Substitutions in a nanobody against Aeropyrum pernix peptidyl-tRNA hydrolase

Target, peptidyl-tRNA hydrolase: MTGEGYKQAIVVRRDLGMGRGKAAAQAAHASCEAVFLILESGRPEWRRWLEMWRLQGQAKVVLRVESLAELQEVYSKAVEEGLPASFVRDAGKTQLEPGTPTAAAVGPAPSRLVDRITGGLKLF

Starting nanobody (numbered sequentially, as is the target): EVQLVESGGGLVQPGRSLTLSCAASGFAVSINPMGWYRQAPGKQRELVAAILGDEKHYADSVKGRFTISRDNAKNSIYLQMNSLRPEDTALYYCAAVLSETLRQYWGQGTQVTVSS

This is the structural model for those sequences.
């Protein structure tokens, strides 16, 4: 009897060549925006997932994609499946054109649902 | 005021059983996520088990040996620990996340020592 685990998958574009600090900041941005989305949504099921995820230690995995198209597909599939998801852009730092999409987050949600979206992706 | 009070820790031999209790006050255990964490010396605090409503979750290291349960009338949760091993030695904490505020609360902990 293992019960339902909860996680958040954060997906970062490796093709952009971001330095480690910038990639970490974009991952953090995506993670936080997904939480804000849940809090602002008023959706009780998403709120319950957030609460259990917090109690269980906020498990996160950081994964990579190699293009904008792959990042967009992850985000679009998450939305289509009714999962909380964020999609973030760079704020205009020196390395990237302002507004460049850099990362997305899926969840927090039941791990089996997150894995349906991101289970094939490689670790960042 | 929110309080979590653990009890039931102690010294036991390997292979034996122990039941931990956590009495909650200031909120209802029936509608808020609750769980057990443990921390061994020199290690990070780790989740052991969680419960919300009828939903339960266990760390891989304790699956099949530990059972979390809830008694709404006593406003308490429990951890039944069977087949105890020396590596289960730790300070065990009760934790809750209150749905209304999303704040997380911790008890003071109860020591479990498994030694031959």
């Amino acid at each position: 009897m293992t019960g339902e685990g909860y996680k958040q998958a954060i997906v970062v574009r490796r093709d952009l060549g971001m330095g480690r600090g910038k990639a970490a900041a974009q991952a953090a941005h995506a993670s936080c925006e997904a939480v804000f989305l849940i809090l602002e949504s008023g959706r009780p099921e998403w709120r319950r997932w957030l609460e259990m995820w917090r109690l269980q230690g906020q498990a996160k995995v950081v994964l990579r994609v190699e293009s904008l198209a792959e990042l967009q597909e992850v985000y679009s599939k998450a939305v289509e499946e009714g999962l909380p998801a964020s999609f973030v852009r760079d704020a205009g730092k020196t390395q990237l054109e302002p507004g460049t999409p850099t990362a997305a987050a899926v969840g927090p949600a039941p791990s089996r649902l997150v894995d349906r979206i991101t289970g094939g992706l490689k670790l960042f | 005021e929110v309080q979590l009070v653990e009890s039931g820790g102690g010294l036991v031999q390997p292979g034996r059983s122990l039941t931990l209790s956590c009495a909650a006050s200031g909120f209802a255990v029936s509608i808020n996520p609750m769980g057990w964490y443990r921390q061994a010396p020199g290690k990070q605090r780790e989740l052991v088990a969680a419960i919300l409503g009828d939903e339960k979750h266990y760390a891989d290291s304790v699956k099949g040996r530990f059972t979390i349960s809830r008694d709404n009338a006593k406003n308490s949760i429990y951890l039944q620990m069977n087949s105890l091993r020396p590596e289960d030695t730790a300070l065990y904490y009760c934790a809750a996340v209150l749905s209304e505020t999303l704040r997380q609360y911790w008890g003071q902990g109860t020591q479990v020592t498994v030694s031959s």

All structures and effects described here were computed rather than measured, with each outcome resting on an assessment of the predicted interface.

1. Leu102Gln, in CDR3 of the starting nanobody, sharply reduced predicted binding. Leu102 had rested against target Arg47 and Glu51, with its backbone hydrogen-bonded to target Arg54. The variant could not be placed reliably on the target, suggesting that a polar amide was a poor replacement for leucine against the nonpolar stems of these charged residues.

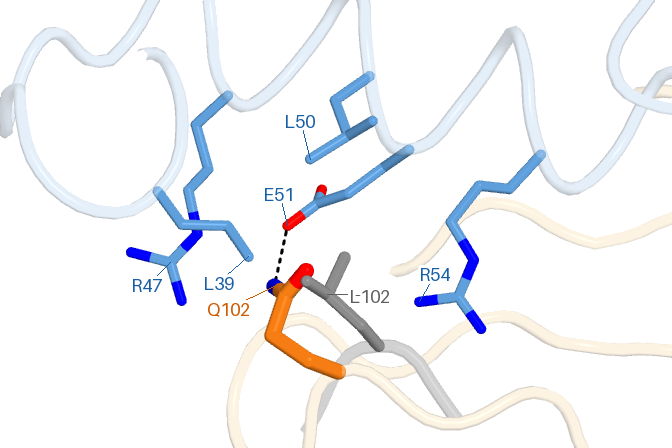
Leu102Gln beside target Arg47, Glu51 and Arg54, with the old side chain gray, the new one orange and target residues blue. Throughout, dashed lines are the polar contacts of just the one model drawn; a bond that most other predictions lack is treated as absent in the text.

2. Lys56Thr/Gln104Arg left predicted binding essentially unchanged. In CDR2, Thr56 kept the backbone hydrogen bond to target Gly3 and added one to Glu4, interactions that need no particular side chain. In CDR3, Gln104 had only grazed the target, whereas Arg104 bonded to the backbone of target Arg54. Some packing was lost elsewhere, and the starting design remained the parent.

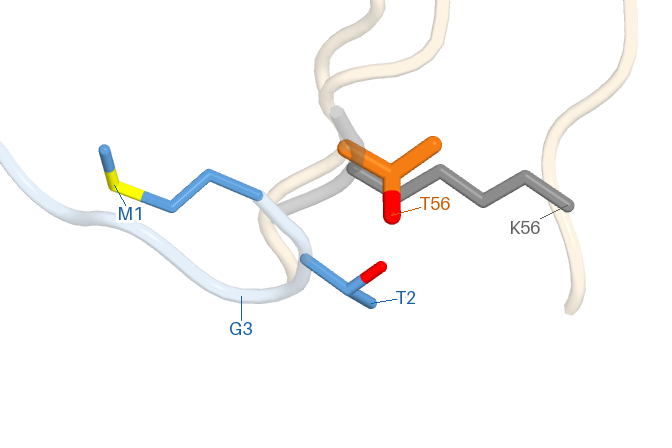
Lys56Thr near target Met1, Thr2 and Gly3.

3. Gly35Val was expected to give a much weaker binder. Gly35 of CDR1 had made marginal contact with target Leu55, and valine yielded no dependable model of the complex. The absence of a side chain probably left room for that leucine.

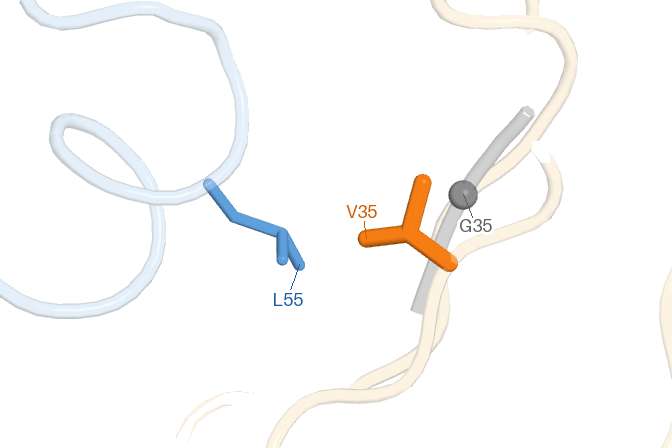
Gly35Val next to target Leu55.

4. With Pro33Ala, the modelled interface improved. Pro33 of CDR1 had contacted Glu51, Met52 and Leu55 on a target helix. Alanine retained Glu51 and Leu55, while target Met52 now met binder Ala50. The smaller residue may have let the helix settle more comfortably against the nanobody. This variant became the parent.

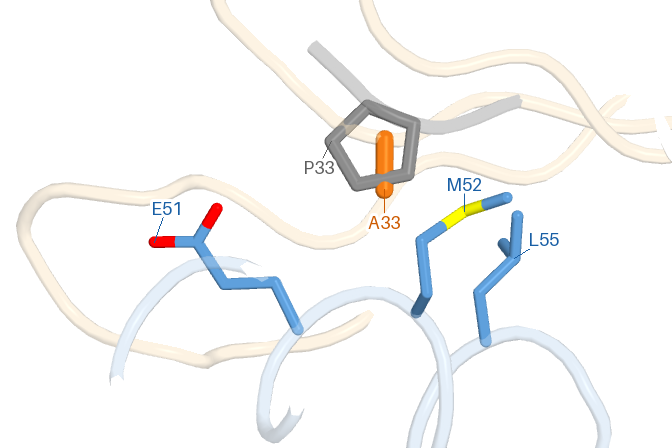
Pro33Ala facing target Glu51, Met52 and Leu55.

5. Asp54Glu/Ser99Arg was predicted to boost binding slightly. Position 54 in CDR2 made no persistent contact with either side chain. In CDR3, Arg99 kept the backbone hydrogen bond to target Arg47 and replaced serine's hydrogen bond to target Glu51 with packing and a salt bridge, though it also approached the positive charge of target Arg48. The pair did not reveal which substitution helped, and both were carried forward.

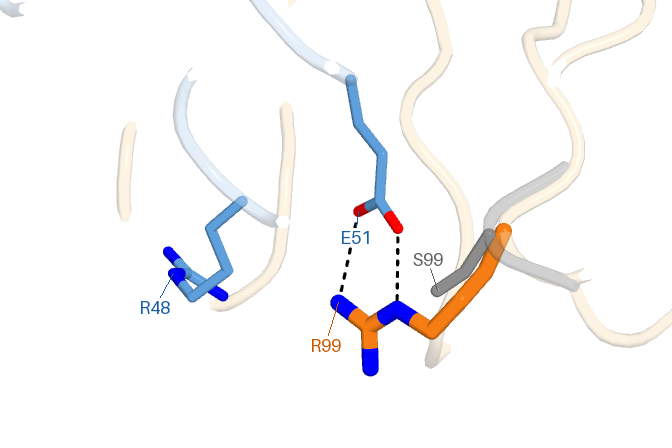
Ser99Arg with target Arg48 and Glu51.

6. His57Lys/Tyr58Ile, in CDR2, made no appreciable difference to predicted binding. His57 had touched target Thr2, Glu4 and Gln56 and bonded to the Glu4 backbone, whereas lysine touched only Gly3. Ile58 preserved tyrosine's contact with target Thr2 and added a backbone hydrogen bond to it. Gains and losses may have balanced, and the parent was retained.

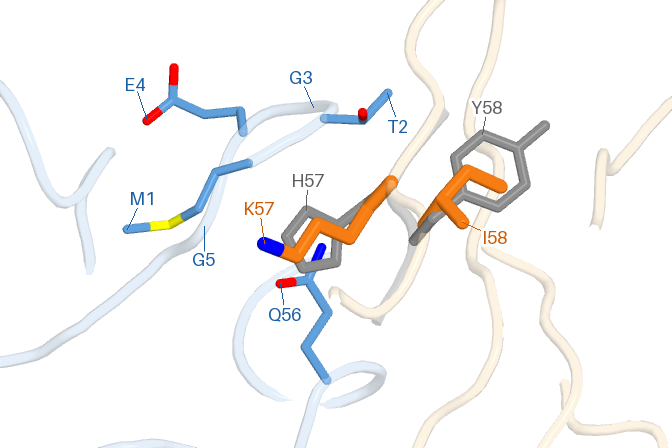
His57Lys/Tyr58Ile alongside target Met1 through Gly5 and Gln56.

7. The modelled interface deteriorated slightly with Arg99Ser/Glu100Ser. Ser99 exchanged the salt bridge to target Glu51 for a hydrogen bond, and its CDR3 neighbour at position 100 only brushed target Arg47 before and after. Binder Glu55 also lost its salt bridge to target Arg48. Reduced charge pairing was a possible cause, but this variant alone could not separate the substitutions.

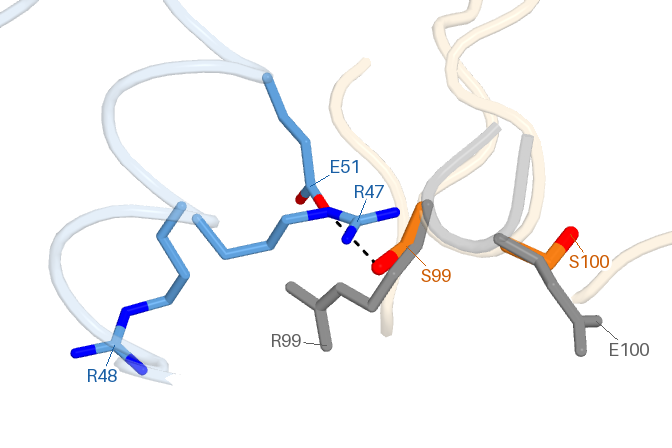
Arg99Ser/Glu100Ser near target Arg47, Arg48 and Glu51.

8. Ala33Val was predicted to diminish binding. Valine kept alanine's contacts with target Glu51 and Leu55 and reached Met52, as proline had. Binder Leu102 meanwhile traded its packing on target Arg47 and Glu51 for Leu39. Both proline and valine thus touched more of the helix than alanine yet fared worse, suggesting that bulk here disturbed the overall fit.

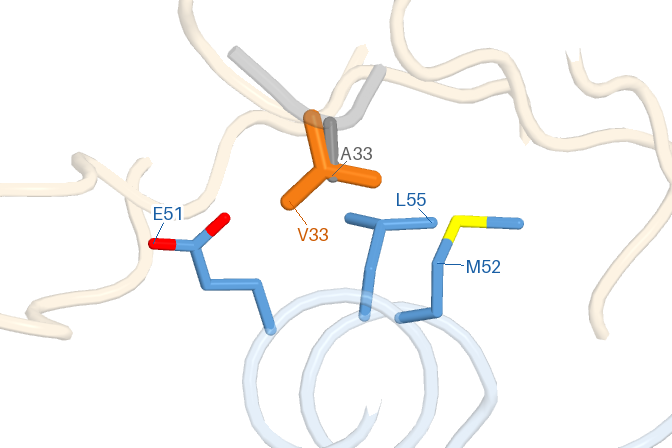
Ala33Val facing target Glu51, Met52 and Leu55.

9. Predicted binding was about unchanged by Arg99Ser alone, and the parent kept arginine. Serine again hydrogen-bonded to target Glu51 and preserved the backbone bond to target Arg47. The salt bridges lost in variant 7 were lost here too, while binder His57, Tyr58 and Asp60 gained hydrogen bonds to the target's N-terminal backbone. Arginine therefore seemed dispensable, and the small decline in variant 7 may have involved Glu100Ser.

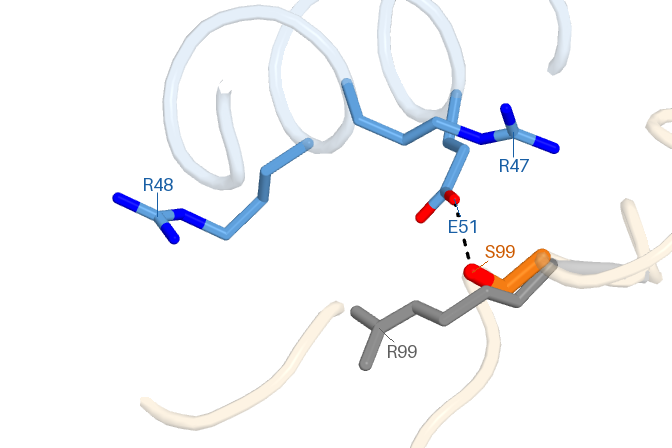
Arg99Ser beside target Arg47, Arg48 and Glu51.

10. His57Arg/Val97Ile produced what was expected to be a weaker binder. Arg57 kept histidine's contacts with target Glu4 and Gln56, exchanged Thr2 for Met1 and Gly3, and added a bond to the Gly3 backbone. Ile97 in CDR3 lay against target Arg54 and Leu55, as valine had. Elsewhere, binder Glu55 lost its salt bridge and binder Leu102 shifted its packing to target Leu39. Either larger side chain could have been responsible.

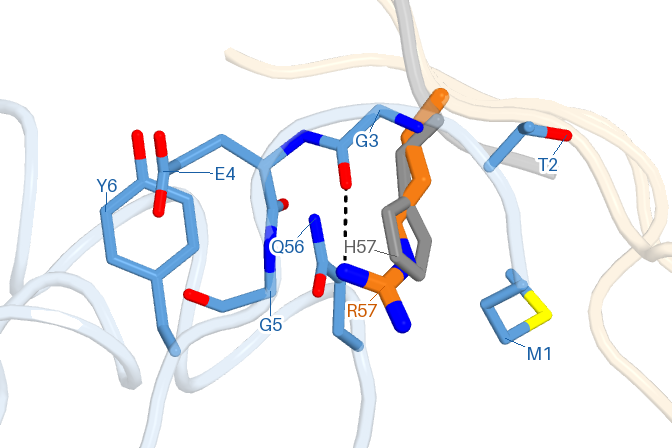
His57Arg with target Met1 through Tyr6 and Gln56.

11. Glu55Ile reduced predicted binding. This CDR2 glutamate had formed a hydrogen bond with target Tyr6 and a salt bridge with Arg48, while packing against Glu4, Tyr6 and Met52. Isoleucine could make neither polar interaction and kept only glancing contacts. The site appeared to favor a carboxylate able to link the target's N-terminal loop and helix.

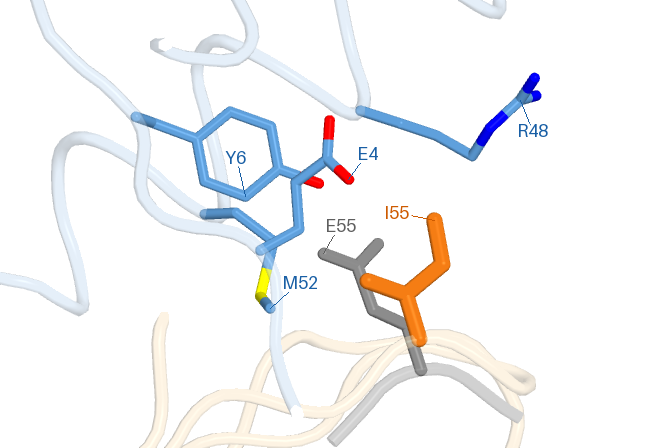
Glu55Ile among target Glu4, Tyr6, Arg48 and Met52.

12. Ala33His caused a large drop in predicted binding. Where alanine had fitted against target Glu51 and Leu55, histidine left the nanobody without a credible bound position. The ring was probably too large, consistent with the milder penalty for valine.

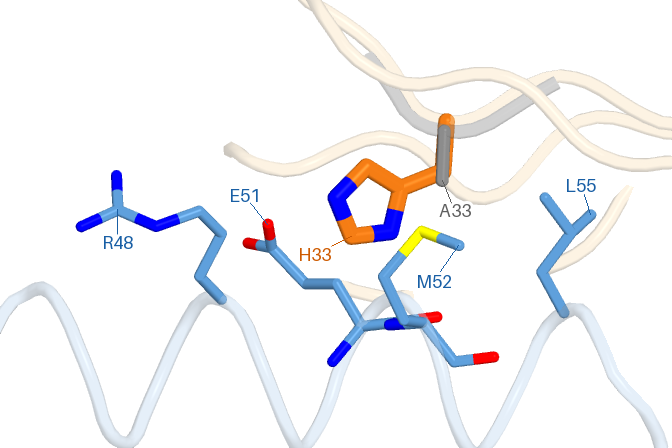
Ala33His with target Arg48, Glu51, Met52 and Leu55.

13. Val97Trp was predicted to diminish binding greatly. Valine had packed against target Arg54 and Leu55, but the tryptophan complex was too uncertain for contacts to be assigned. As at binder positions 33 and 35, there seemed to be little spare room near target Leu55.

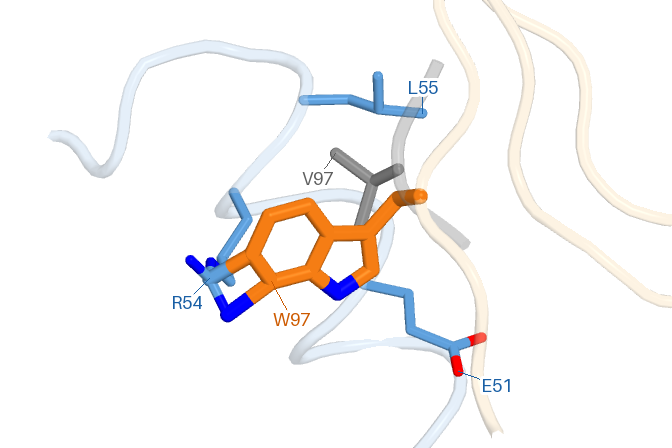
Val97Trp near target Glu51, Arg54 and Leu55.

14. Predicted binding improved with His57Asn. Asparagine retained the hydrogen bond to the target Glu4 backbone, packed against Met1, and formed a hydrogen bond with Gln56, which histidine had merely touched. Binder Asp60 also gained a bond to target Thr2, and binder Gln104 one to the target Leu55 backbone. A compact amide may have matched these polar partners better than a ring or the long basic side chains tried in pairs earlier. This variant became the parent.

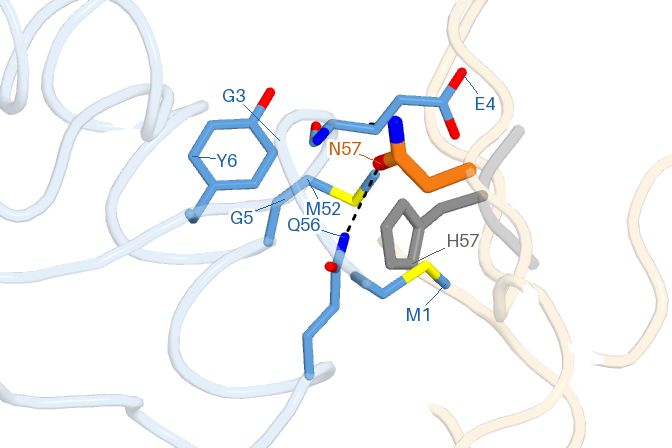
His57Asn among target Met1, Glu4, Tyr6 and Gln56.

15. With Ala95Tyr, at the base of CDR3, the modelled interface deteriorated severely. Alanine had scarcely reached target Leu55, whereas tyrosine packed directly against it. Despite some new contacts nearby, binder Ala50 lost target Met52, binder Glu55 lost its salt bridge, and binder Gln104 lost its bond to the Leu55 backbone. The ring may have wedged the helix out of its preferred position.

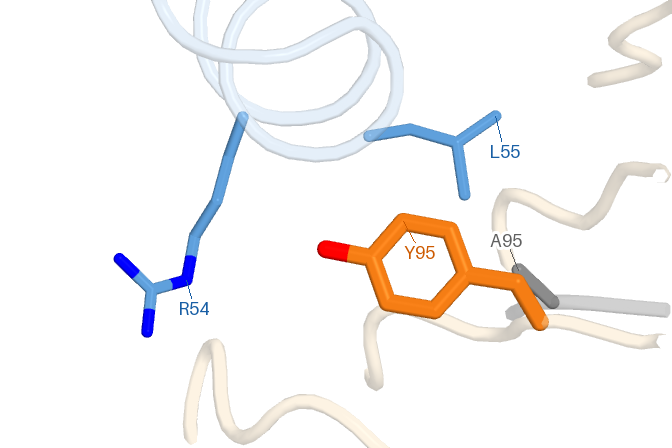
Ala95Tyr next to target Arg54 and Leu55.

16. The Tyr58Val/Arg99Asp variant was expected to be a weaker binder. Tyr58 had little target contact in this parent, and Val58 gained backbone hydrogen bonds to target Thr2. Asp99 formed a salt bridge with target Arg47 but put a negative charge beside Glu51, arginine's former partner. Binder Glu55 again lost its salt bridge. Repulsion was a plausible cause, although the aspartate was not tested alone.

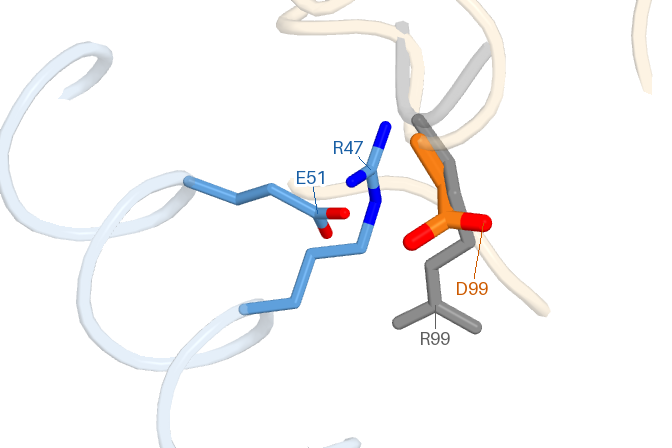
Arg99Asp with target Arg47 and Glu51.

17. Ala33Phe/Glu100Trp strongly reduced predicted binding. Ala33 had sat against target Glu51 and Leu55, and Glu100 had only skimmed target Arg47. With both aromatic residues, no trustworthy binding arrangement emerged. Crowding at position 33 would fit the valine and histidine results, but a contribution from tryptophan could not be excluded.

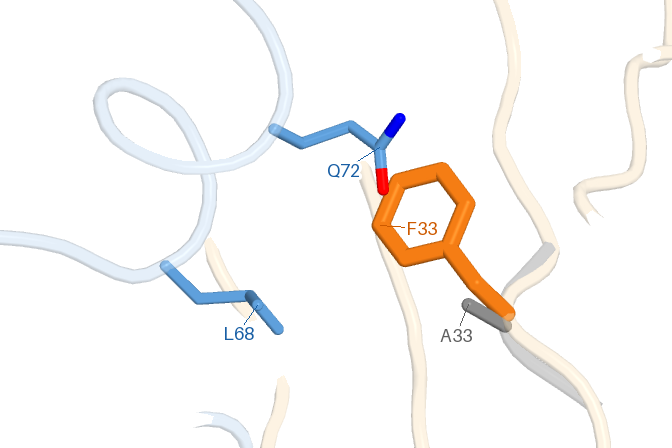
Ala33Phe near target Leu68 and Gln72, with the parent superimposed on the variant's pose.

The best design was variant 14, carrying Pro33Ala/Asp54Glu/His57Asn/Ser99Arg. Its interface was modelled with confidence, and it was expected to be a far stronger binder than the starting nanobody.

Final sequence: EVQLVESGGGLVQPGRSLTLSCAASGFAVSINAMGWYRQAPGKQRELVAAILGEEKNYADSVKGRFTISRDNAKNSIYLQMNSLRPEDTALYYCAAVLRETLRQYWGQGTQVTVSS

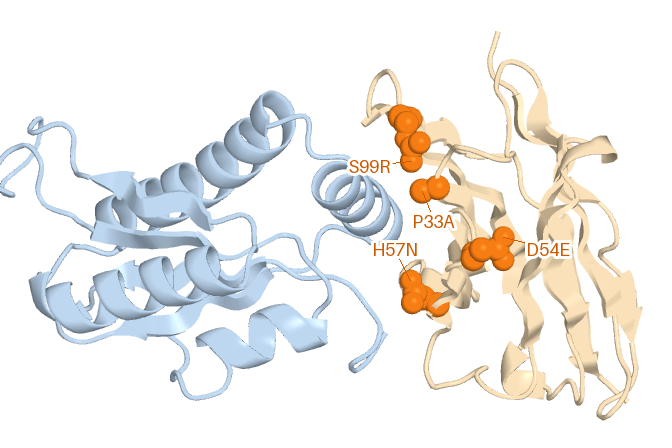
The final complex, with the target pale blue, the binder pale orange and side chains that differ from the start as orange spheres.

Overall, the predictions favored a binder that left room for the target helix around Leu55. That meant small or compact residues at binder Ala33, Gly35, Ala95 and Val97, with hydrophobic Leu102 against target Leu50 and Glu51. Binder Tyr37, Leu47, Ala50 and Leu52 also contacted this helix but were never varied.

In CDR2, the predictions favored well-matched polar groups: Glu55 for target Tyr6 and Arg48, and Asn57 for target Gln56 and the Glu4 backbone. Binder position 99 accepted arginine or serine opposite target Glu51. The changes to avoid were added bulk around target Leu55, a polar replacement for binder Leu102, a hydrophobic replacement for binder Glu55 and, less certainly, a negative charge at binder position 99.